# Reading a Nanobody Against a Hotdog Fold Thioesterase

The target is a hotdog fold thioesterase from Flavobacteriia, possibly one domain of it, and the binder is a nanobody. Every structure and every effect on binding described here is computed; none has been measured.

Target sequence: METLEITYTDVGDNFMTASMPVTSKVHQPDGVLNGGATVALAESLGGAASHVFVDTSKYLVRGVEIAANHLKSVRSGHVHAKAVLLHKGRTLQLWDIKVTDDEGNLISVVKLTNILLPKS

Starting nanobody: EVQLQASGGGLVQPGGSLRLSCAASGILFRLYDVSWYRQAPGKQREVVATITLFNSPSYQDSVEGRFTISRDMAKNTVYLQMNSLKPEDTAVYFCNALRRLGERKNYWGQGTQVTVSS

Predicted complex (target, then binder):
Amino acid sequence: METLEITYTDVGDNFMTASMPVTSKVHQPDGVLNGGATVALAESLGGAASHVFVDTSKYLVRGVEIAANHLKSVRSGHVHAKAVLLHKGRTLQLWDIKVTDDEGNLISVVKLTNILLPKS
Amino acid sequence: EVQLQASGGGLVQPGGSLRLSCAASGILFRLYDVSWYRQAPGKQREVVATITLFNSPSYQDSVEGRFTISRDMAKNTVYLQMNSLKPEDTAVYFCNALRRLGERKNYWGQGTQVTVSS
Repeated sequence: METLEITYTDVGDNFMTASMPVTSKVHQPDGVLNGGATVALAESLGGAASHVFVDTSKYLVRGVEIAANHLKSVRSGHVHAKAVLLHKGRTLQLWDIKVTDDEGNLISVVKLTNILLPKS
Repeated sequence: EVQLQASGGGLVQPGGSLRLSCAASGILFRLYDVSWYRQAPGKQREVVATITLFNSPSYQDSVEGRFTISRDMAKNTVYLQMNSLKPEDTAVYFCNALRRLGERKNYWGQGTQVTVSS
């Protein structure tokens, strides 16, 4: 996450948050935030959350699906992602990840589905 | 009210083993970096082992290979397995929980005495 300068900012009972600066490193040619960089932010946050909320000494966590809808362009400042655990079953987890700009406007929504596989 | 309850200390011969436990109430350990510290008489308190909220352990050089820190999420408890104990491991051992993300919070447990002597 060092290349994108992703910083984890908060964690709670069923959520985790992160931020990423919007600089030329993550722009597409017209100067707006690249949707792929937004997905990378969400995927990084989901990975970190999995390490916090799953006992990885006992379970492998494998991504099944990540789906993103990009709703608004951003040129500068930061984007902020909040992953909320919507469902934790014995074998499946569903994360809802909302990405916002500095003013709280929704930039993207991402749904992440993980499967939990016992290590043995 | 947040409480960290350290236990498992005792008197043991050189080469022996002990397992320390730190059980938390009032917080969820999974949201914290949890560390074991120790303090020998006349010495400053020093970090021995840490397990981060991402379950990454780290150790002081003098104990690496002999001590293992682990987390049991279901029991809200962190352990320090201490093998091949030496007289220089004699100290009061304390657990510490540090929340690095969001509002910074830092909690200490009461110590448990470990004595390594013949």

## 1. R30V and N55K

What happens if the binder's R30, in CDR1, becomes valine while N55, in CDR2, becomes lysine? The design is predicted to impair binding badly, so the starting nanobody remains the incumbent. There, R30 hydrogen-bonds to the backbone of the target's D13 and lies against its F53, while N55 hydrogen-bonds to the backbone of the target's H51. With both swaps, the model finds no placement it can trust, so no new contacts can be read. Lysine is longer than asparagine and charged, which may make it hard to fit at 55, but the two effects can't be separated.

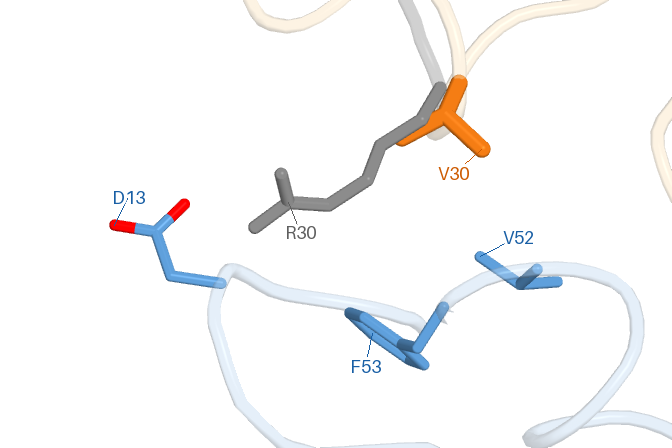
R30V, with the old side chain in gray, the new one in orange and target residues D13, V52 and F53 in blue, the variant laid onto the earlier design's pose. Here and below, any dashes link polar atoms that lie close in one sampled model; the discussion ignores those that don't recur across predictions.

## 2. L31K and G102A

Can CDR1 take a lysine at L31 while CDR3 takes an alanine at G102? The modelled interaction gets much weaker, and the incumbent stays. Its L31 rests on the target's V11, G12 and F53, and its G102 pairs backbone to backbone with the target's T9. The new design has no reliable predicted pose. The likelier culprit is K31, which would bring a charge to a largely greasy patch, though A102 hasn't been cleared.

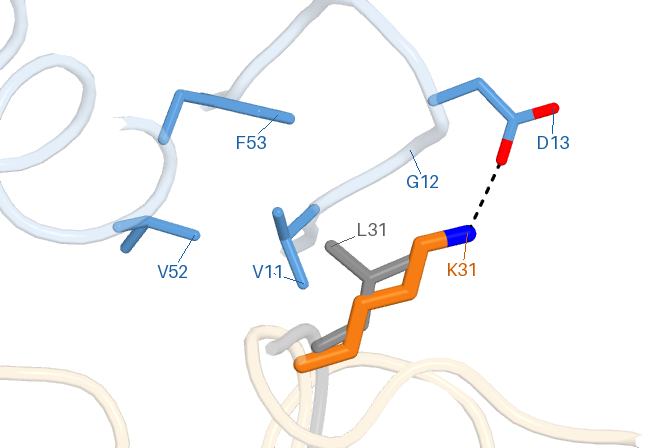
L31K beside target residues V11, G12, D13, V52 and F53.

## 3. R30Y, L31M and F54Y

Suppose two CDR1 residues change, R30 to tyrosine and L31 to methionine, and F54 in CDR2 also becomes tyrosine. Does the surface accept them? Binding is predicted to suffer heavily, and nothing is carried forward. In the incumbent, F54 nestles among the target's M16, A48, H51 and V52, while R30 and L31 hold D13, V11, G12 and F53. The model can't place the changed design with confidence. One possible reason is that Y54 adds a polar hydroxyl to a mostly greasy setting. Methionine is still hydrophobic, so polarity can't be the objection to L31M.

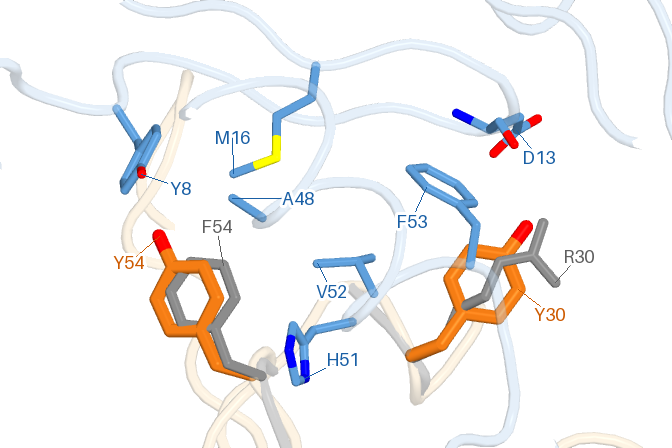
F54Y and R30Y near target residues Y8, D13, M16, A48, H51, V52 and F53, the variant laid onto the earlier design's pose.

## 4. R30W, L31F, F54N and N55Q

What if CDR1 gains aromatics, through R30W and L31F, while CDR2 turns more polar at one position and longer at the next, through F54N and N55Q? This design also falls far behind the incumbent in predicted binding, and the incumbent stands. The contacts at stake are the ones R30, L31, F54 and N55 make with the target's D13, V11, G12, F53, M16, A48, H51 and V52. No dependable pose replaces them. Asparagine is small and polar, so it probably can't fill F54's place among those hydrophobic neighbours. How much each of the other swaps costs remains unknown.

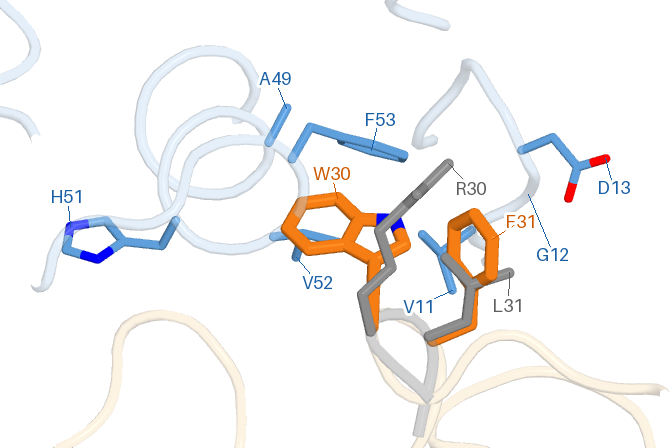
L31F and R30W near target residues V11, G12, D13, A49, H51, V52 and F53, the variant laid onto the earlier design's pose.

## 5. L28K and R30Q

Now move the positive charge within CDR1: L28 becomes lysine and R30 becomes glutamine. Is that a fair trade? The design is predicted to improve binding, and both swaps are carried forward in the new incumbent. Before, L28 made only marginal contact with the target's D13, and R30 held that residue's backbone. Now K28 forms a salt bridge with D13, while Q30 has only light contact with V52 and F53. L31 loses its contact with the target's V11. The opposite charges of K28 and D13 plausibly help, but the swaps arrive together, so neither can claim the gain.

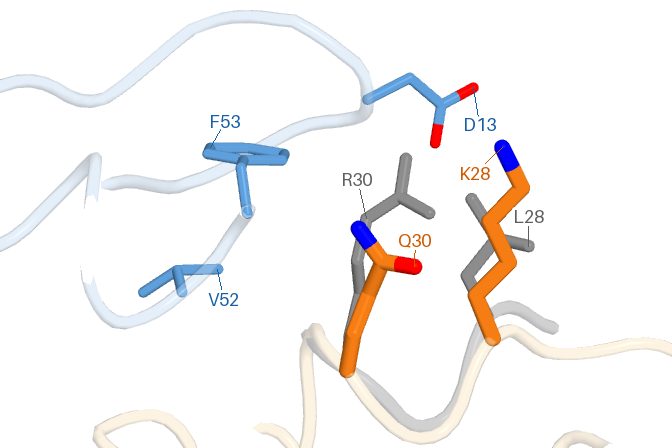
R30Q and L28K near target residues D13, V52 and F53.

## 6. F29L, P57T, R99K and K105R

What do four milder swaps do: F29L in CDR1, P57T in CDR2, and R99K and K105R in CDR3? The modelled interaction gets stronger, and all four join the incumbent. Only position 99 has steady contact with the target. R99 made a salt bridge with the target's D10 and a hydrogen bond to the backbone of V11; K99 keeps both and also lies against V11. L31 regains its own contact with V11. Since lysine preserves the positive charge facing D10, it is easy to see why R99K is tolerated. The contacts don't show whether it drives the gain, or what the other three contribute.

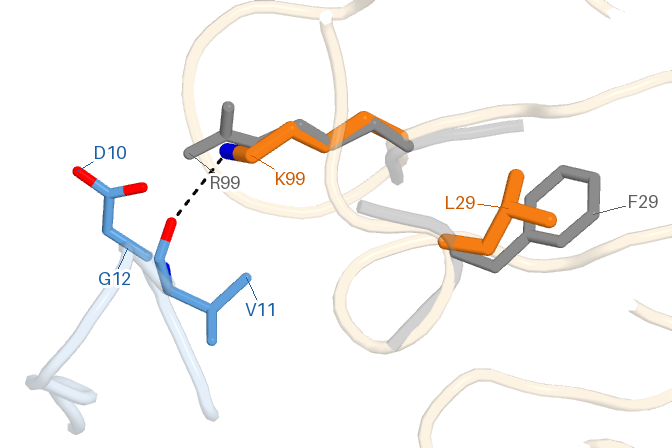
R99K and F29L near target residues D10, V11 and G12.

## 7. L31V and F54W

Can the greasy contacts be retuned, with a smaller valine at L31 in CDR1 and a larger tryptophan at F54 in CDR2? Predicted binding is worse, though not drastically, and the incumbent is kept. V31 still meets the target's V11 and F53 but loses G12. F54 had touched Y8, M16, A48, H51 and V52; W54 keeps Y8, M16 and V52 but gives up A48 and H51. Elsewhere, K28 now lies against D13, while M73, in the framework, lets go of F53. Both new side chains are hydrophobic, so size seems the likelier problem: one may reach too little, the other may fit poorly.

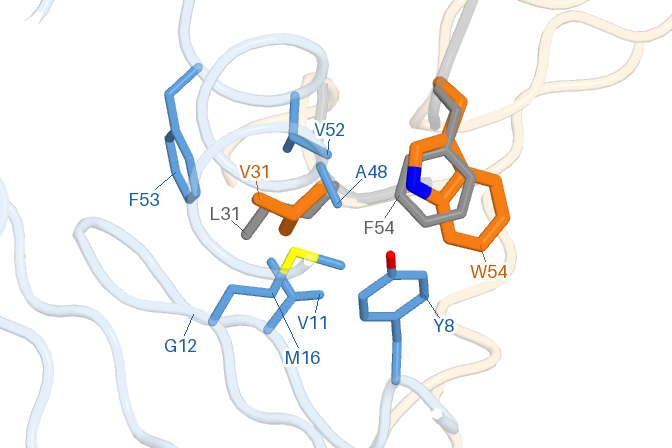
F54W and L31V near target residues Y8, V11, G12, M16, A48, V52 and F53.

## 8. L31I and L101S

Isoleucine has as many carbons as leucine, so does L31I in CDR1 pass, when L101 in CDR3 becomes serine alongside it? The design is predicted to impair binding severely and is set aside. The nanobody settles in a different pose. I31, instead of meeting the target's V11, G12 and F53, now touches Y8, T9, D10 and V11. L101 had covered Y8, D10 and V11; S101 instead hydrogen-bonds to T7 and to the backbone of I6. Serine is small and polar, so it probably can't supply leucine's greasy contact, but L31I may share the blame.

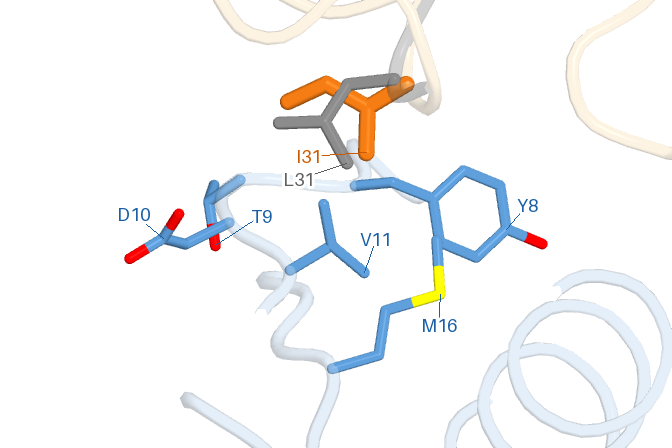
L31I near target residues Y8, T9, D10, V11 and M16, the old binder laid onto the new pose.

## 9. L31F, L53E and G102W

What if L31 in CDR1 becomes phenylalanine, L53 in CDR2 becomes glutamate, and G102 in CDR3 becomes tryptophan? The modelled interaction weakens greatly, and the incumbent holds its place. It relies on L31 against the target's V11, G12 and F53, L53 against V52, and the backbone pairing of G102 with T9. None of these can be followed into the new design, whose pose is too uncertain to read. Tryptophan is very bulky where glycine has no side chain at all, which may crowd the pairing with T9. A charge at 53, facing V52, is a second suspect.

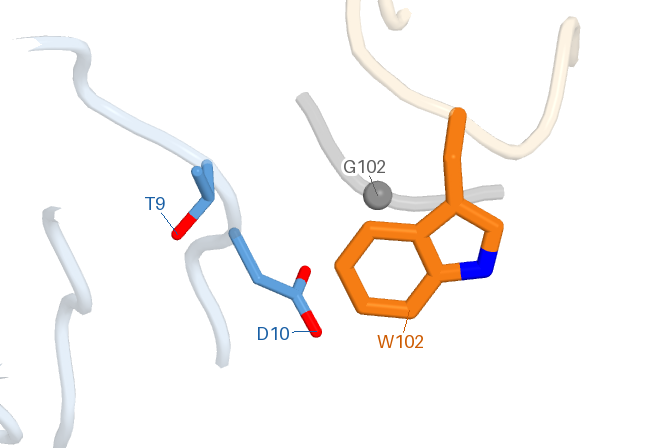
G102W near target residues T9 and D10, the variant laid onto the earlier design's pose.

## 10. K99R and G102R

Would two arginines suit CDR3, one replacing K99 and the other G102? Predicted binding drops sharply, and neither swap is kept. K99 has its salt bridge with the target's D10 and its contacts with V11; G102 has its backbone bond with T9. The new design yields no trustworthy pose. Arginine already served at 99 in the starting nanobody, with the same salt bridge, so suspicion leans towards R102, a large charged side chain in place of none. That remains an inference, because the swaps weren't tried apart.

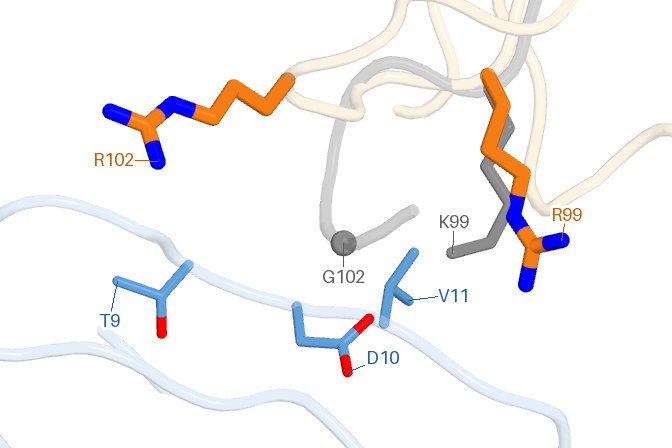
K99R and G102R near target residues T9, D10 and V11, the variant laid onto the earlier design's pose.

## 11. L31F, L53M, N55Y and L101F

Do larger hydrophobic and aromatic side chains build a better surface, with L31F in CDR1, L53M and N55Y in CDR2, and L101F in CDR3? Binding is predicted to be far poorer, so the incumbent remains. Yet many contacts survive. F31 touches the target's V11, G12, D13, V52 and F53, M53 reaches V11 and V52, and Q30 gains F53 and a hydrogen bond to the backbone of V52. Against that, Y55 swaps N55's bond to H51 for contact with the target's D55, F101 loses V11, K99 loses V11 and M73 loses F53. These losses may matter, but the contacts don't account for so large a drop.

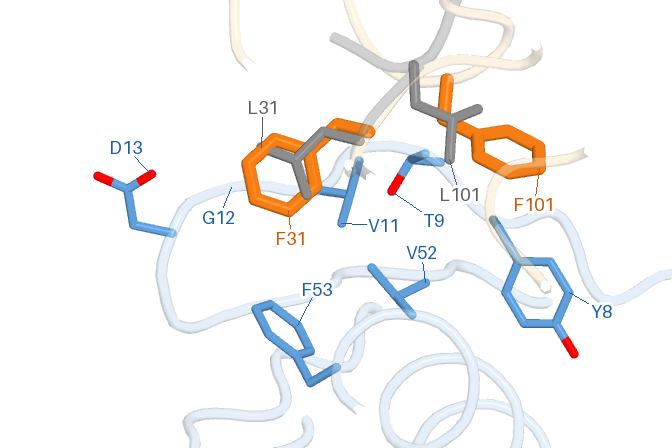
L31F and L101F near target residues Y8, T9, V11, G12, D13, V52 and F53.

## 12. L29F, Q30R, L53N and N55G

Two CDR1 swaps, L29F and Q30R, restore starting residues; two in CDR2, L53N and N55G, are new. How does the mixture fare? It is predicted to impair binding by a wide margin, and the incumbent is unchanged. L29 had no steady contact to lose, and Q30 only a light one with the target's V52 and F53. L53 leaned on V52, and N55 held the backbone of H51. The new pose can't be trusted. A polar asparagine is probably a poor partner for V52, but the mixture doesn't isolate it.

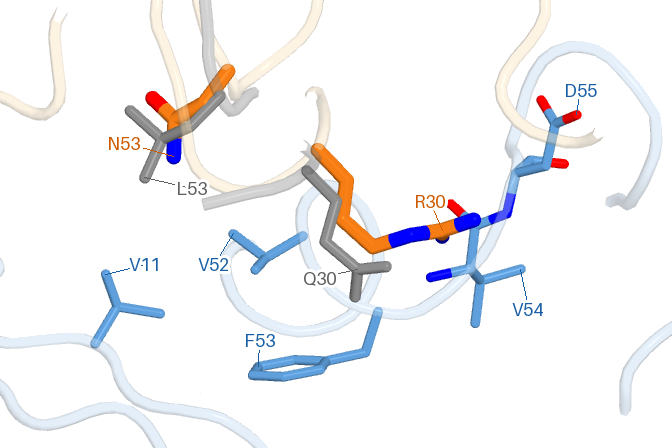
Q30R and L53N near target residues V11, V52, F53, V54 and D55.

## 13. F54L, N55G and S56R

What if three neighbours in CDR2 change together, F54 to leucine, N55 to glycine and S56 to arginine? The design is predicted to improve binding, and all three swaps enter the incumbent. On paper, this looks like a loss: L54 keeps the target's A48 and H51 but drops Y8, M16 and V52, G55 gives up the bond to H51's backbone, and R56 finds no steady contact. The compensation comes from elsewhere. Q30 bonds to the backbone of V52, and in the framework R71 bonds to the backbone of H51 and D72 forms a salt bridge with K58, although M73 loses F53. Perhaps the smaller side chains at 54 and 55 let the framework come closer; no single swap can be credited.

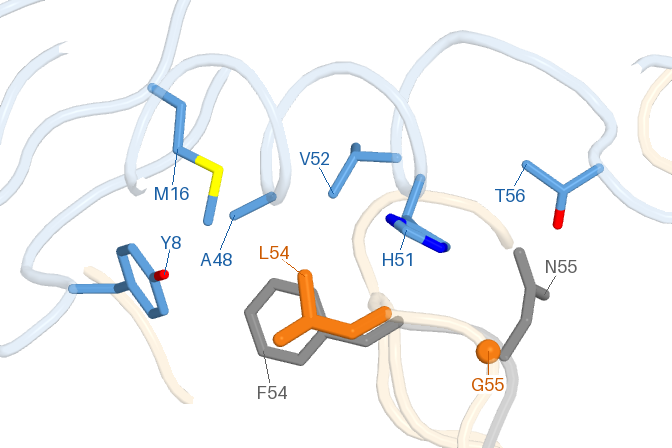
F54L and N55G near target residues Y8, M16, A48, H51, V52 and T56.

## 14. L31G, L53K, K99A and L101V

How much side chain can the binder shed or recharge, with L31G in CDR1, L53K in CDR2, and K99A and L101V in CDR3? Predicted binding falls steeply, and the incumbent carries on. Its L53 now rests on the target's V11 and V52, its L101 on Y8, T9, D10 and V11, and K99 still pairs with D10. The altered design has no pose worth interpreting. Uncharged alanine can't form K99's salt bridge, one likely cost among several that are tangled together.

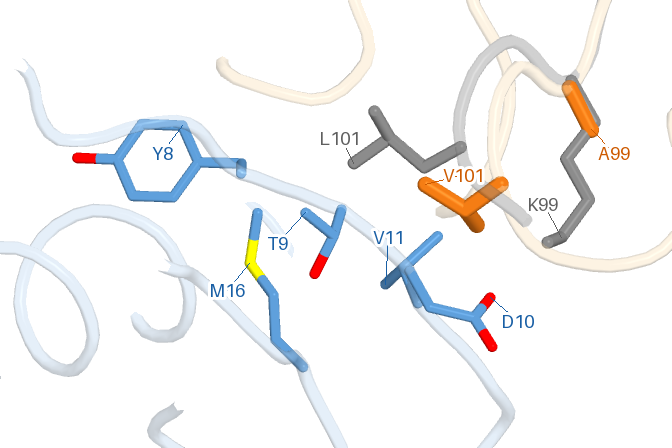
L101V and K99A near target residues Y8, T9, D10, V11 and M16, the variant laid onto the earlier design's pose.

## 15. L31N, L101A and G102Y

Could asparagine serve at L31 in CDR1, with alanine at L101 and tyrosine at G102 in CDR3? The modelled interaction becomes much weaker, and none of the three is adopted. L31 had covered the target's V11, G12 and F53, L101 had covered Y8, T9, D10 and V11, and G102 had paired with T9. The model offers no firm replacement for any of these. Alanine is hydrophobic but probably too short to cover what L101 covers; the other two swaps could do equal harm.

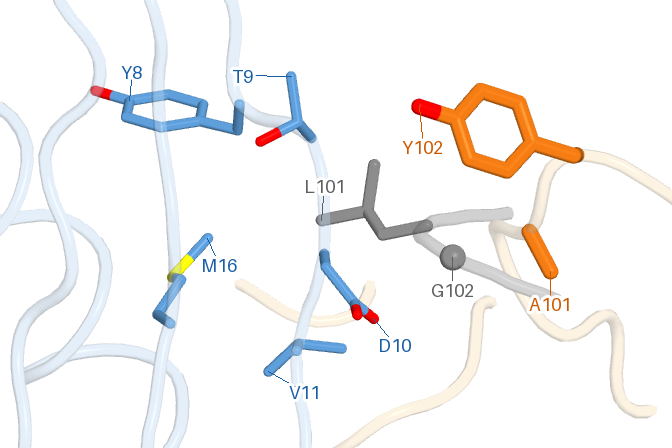
G102Y and L101A near target residues Y8, T9, D10, V11 and M16, the variant laid onto the earlier design's pose.

## 16. L31P, L54F and G102R

What about proline at L31 in CDR1, a return to phenylalanine at L54 in CDR2, and arginine at G102 in CDR3? This design is predicted to bind far less well, leaving the incumbent in place. L31's contacts with the target's V11, G12 and F53, L54's with A48 and H51, and G102's backbone bond with T9 all lose a dependable model. Phenylalanine at 54 served earlier incumbents, so it seems a weaker suspect than R102, which is again bulky and charged where glycine sat, or than P31.

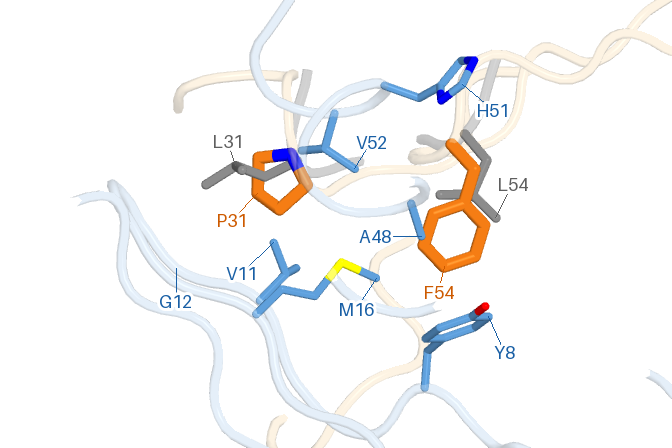
L54F and L31P near target residues Y8, V11, G12, M16, A48, H51 and V52.

## 17. L31H and L101Y

Can two leucines give way to ring-bearing residues, histidine at 31 in CDR1 and tyrosine at 101 in CDR3? Binding is predicted to be impaired severely, and both leucines stay. They cover neighbouring parts of the target: L31 meets V11, G12 and F53, while L101 meets Y8, T9, D10 and V11. With the rings in place, no convincing pose emerges. Both newcomers are more polar than leucine, which may not suit these mainly greasy contacts, but the harm can't be divided between them.

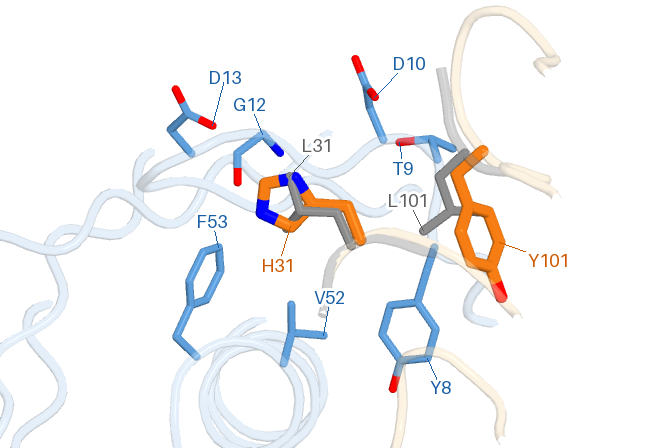
L31H and L101Y near target residues Y8, T9, D10, G12, D13, V52 and F53.

## 18. L53A, L54K, L101S and G102S

What if CDR2 takes L53A and L54K while CDR3 takes L101S and G102S? The predicted loss of binding is large, and the incumbent survives intact. Three leucines are gone: L53 from the target's V11 and V52, L54 from A48 and H51, and L101 from Y8, T9, D10 and V11. The backbone bond between G102 and T9 is also in doubt, since the pose is unreliable. The shared theme is probably lost greasy surface, made worse by a charge at 54.

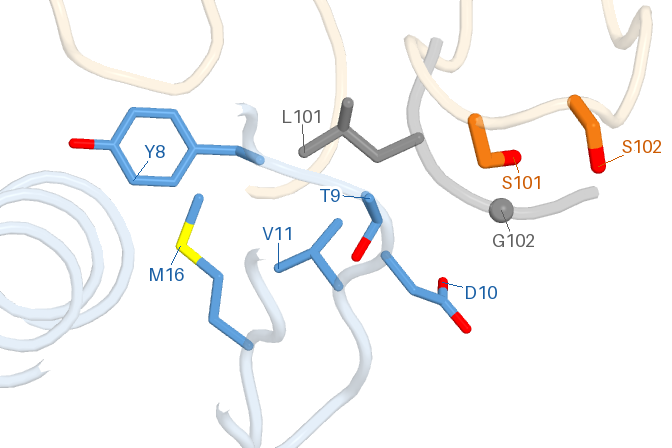
L101S and G102S near target residues Y8, T9, D10, V11 and M16, the variant laid onto the earlier design's pose.

## 19. Q30I, L53I and L101R

Does the binder accept isoleucine at Q30 in CDR1 and at L53 in CDR2, with arginine at L101 in CDR3? The modelled interaction gets far weaker, and the swaps are dropped. Q30 had bonded to the backbone of the target's V52, L53 had rested on V11 and V52, and L101 on Y8, T9, D10 and V11. No credible arrangement takes their place. Arginine might be drawn to D10, but its charge probably sits badly with V11 and the rest of L101's surroundings. L53I keeps the hydrophobic character, so it looks the milder change, though it is untested alone.

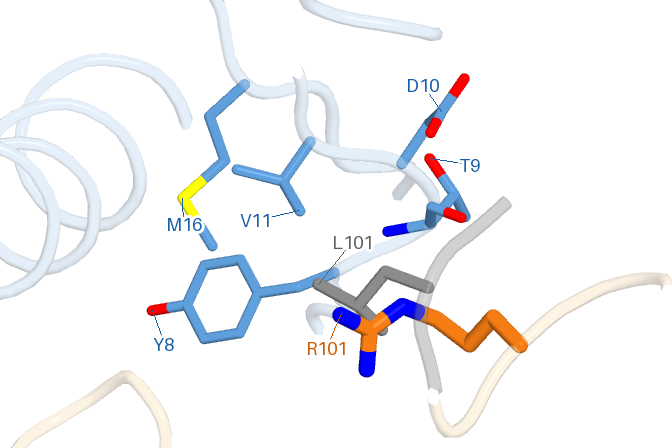
L101R near target residues Y8, T9, D10, V11 and M16, the variant laid onto the earlier design's pose.

## What this target wants from a binder

The overall best is the design that added F54L, N55G and S56R to the earlier L28K, R30Q, F29L, P57T, R99K and K105R. It is predicted to bind far better than the starting nanobody, with moderate confidence in its modelled interface.

Final nanobody: EVQLQASGGGLVQPGGSLRLSCAASGIKLQLYDVSWYRQAPGKQREVVATITLLGRTSYQDSVEGRFTISRDMAKNTVYLQMNSLKPEDTAVYFCNALKRLGERRNYWGQGTQVTVSS

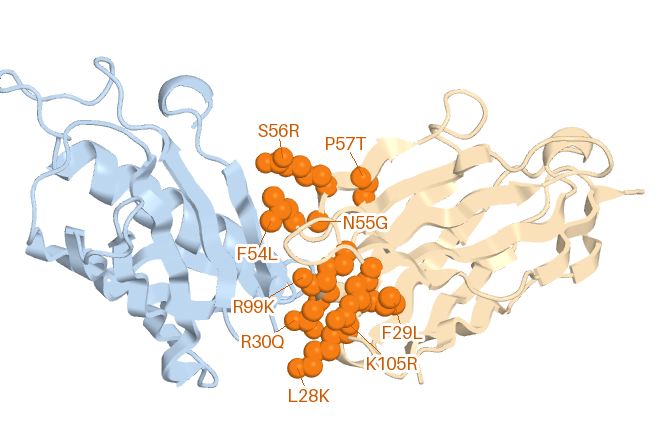
The whole final complex, with the target in pale blue, the binder in pale orange and the side chains that differ from the start as orange spheres.

The predictions favor leucine at 31 and 101, where it covers the target's V11 and its neighbours. Every replacement tried at either position came in a design that lost ground, whether polar, charged, smaller or aromatic, though always alongside other swaps. Leucine at 53, against V11 and V52, has the same record and the same caveat.

At 54, they favor a hydrophobic side chain of moderate size that meets A48 and H51. Phenylalanine served and leucine followed it; tryptophan, tyrosine, asparagine and lysine all appeared in weaker designs. At 55, glycine belongs to the best design but also to a failed one, so its value depends on its company.

Position 99 wants a positive charge facing D10, and both arginine and lysine provide it. Glycine at 102 keeps its backbone bond with T9, and every side chain tried there came with a heavy predicted loss. At 30, glutamine is favored, with its bond to the backbone of V52. K28 is less certain: its salt bridge with D13 appeared when it was introduced but isn't among the final design's main contacts.

The framework helps too, through R71 at the backbone of H51, M73 against V54 and D55, and D72 with K58, although D72 also sits near the like-charged D55. What the predictions advise against is charge or polarity in the leucine contacts, bulk at 102, and changing several of these anchors at once.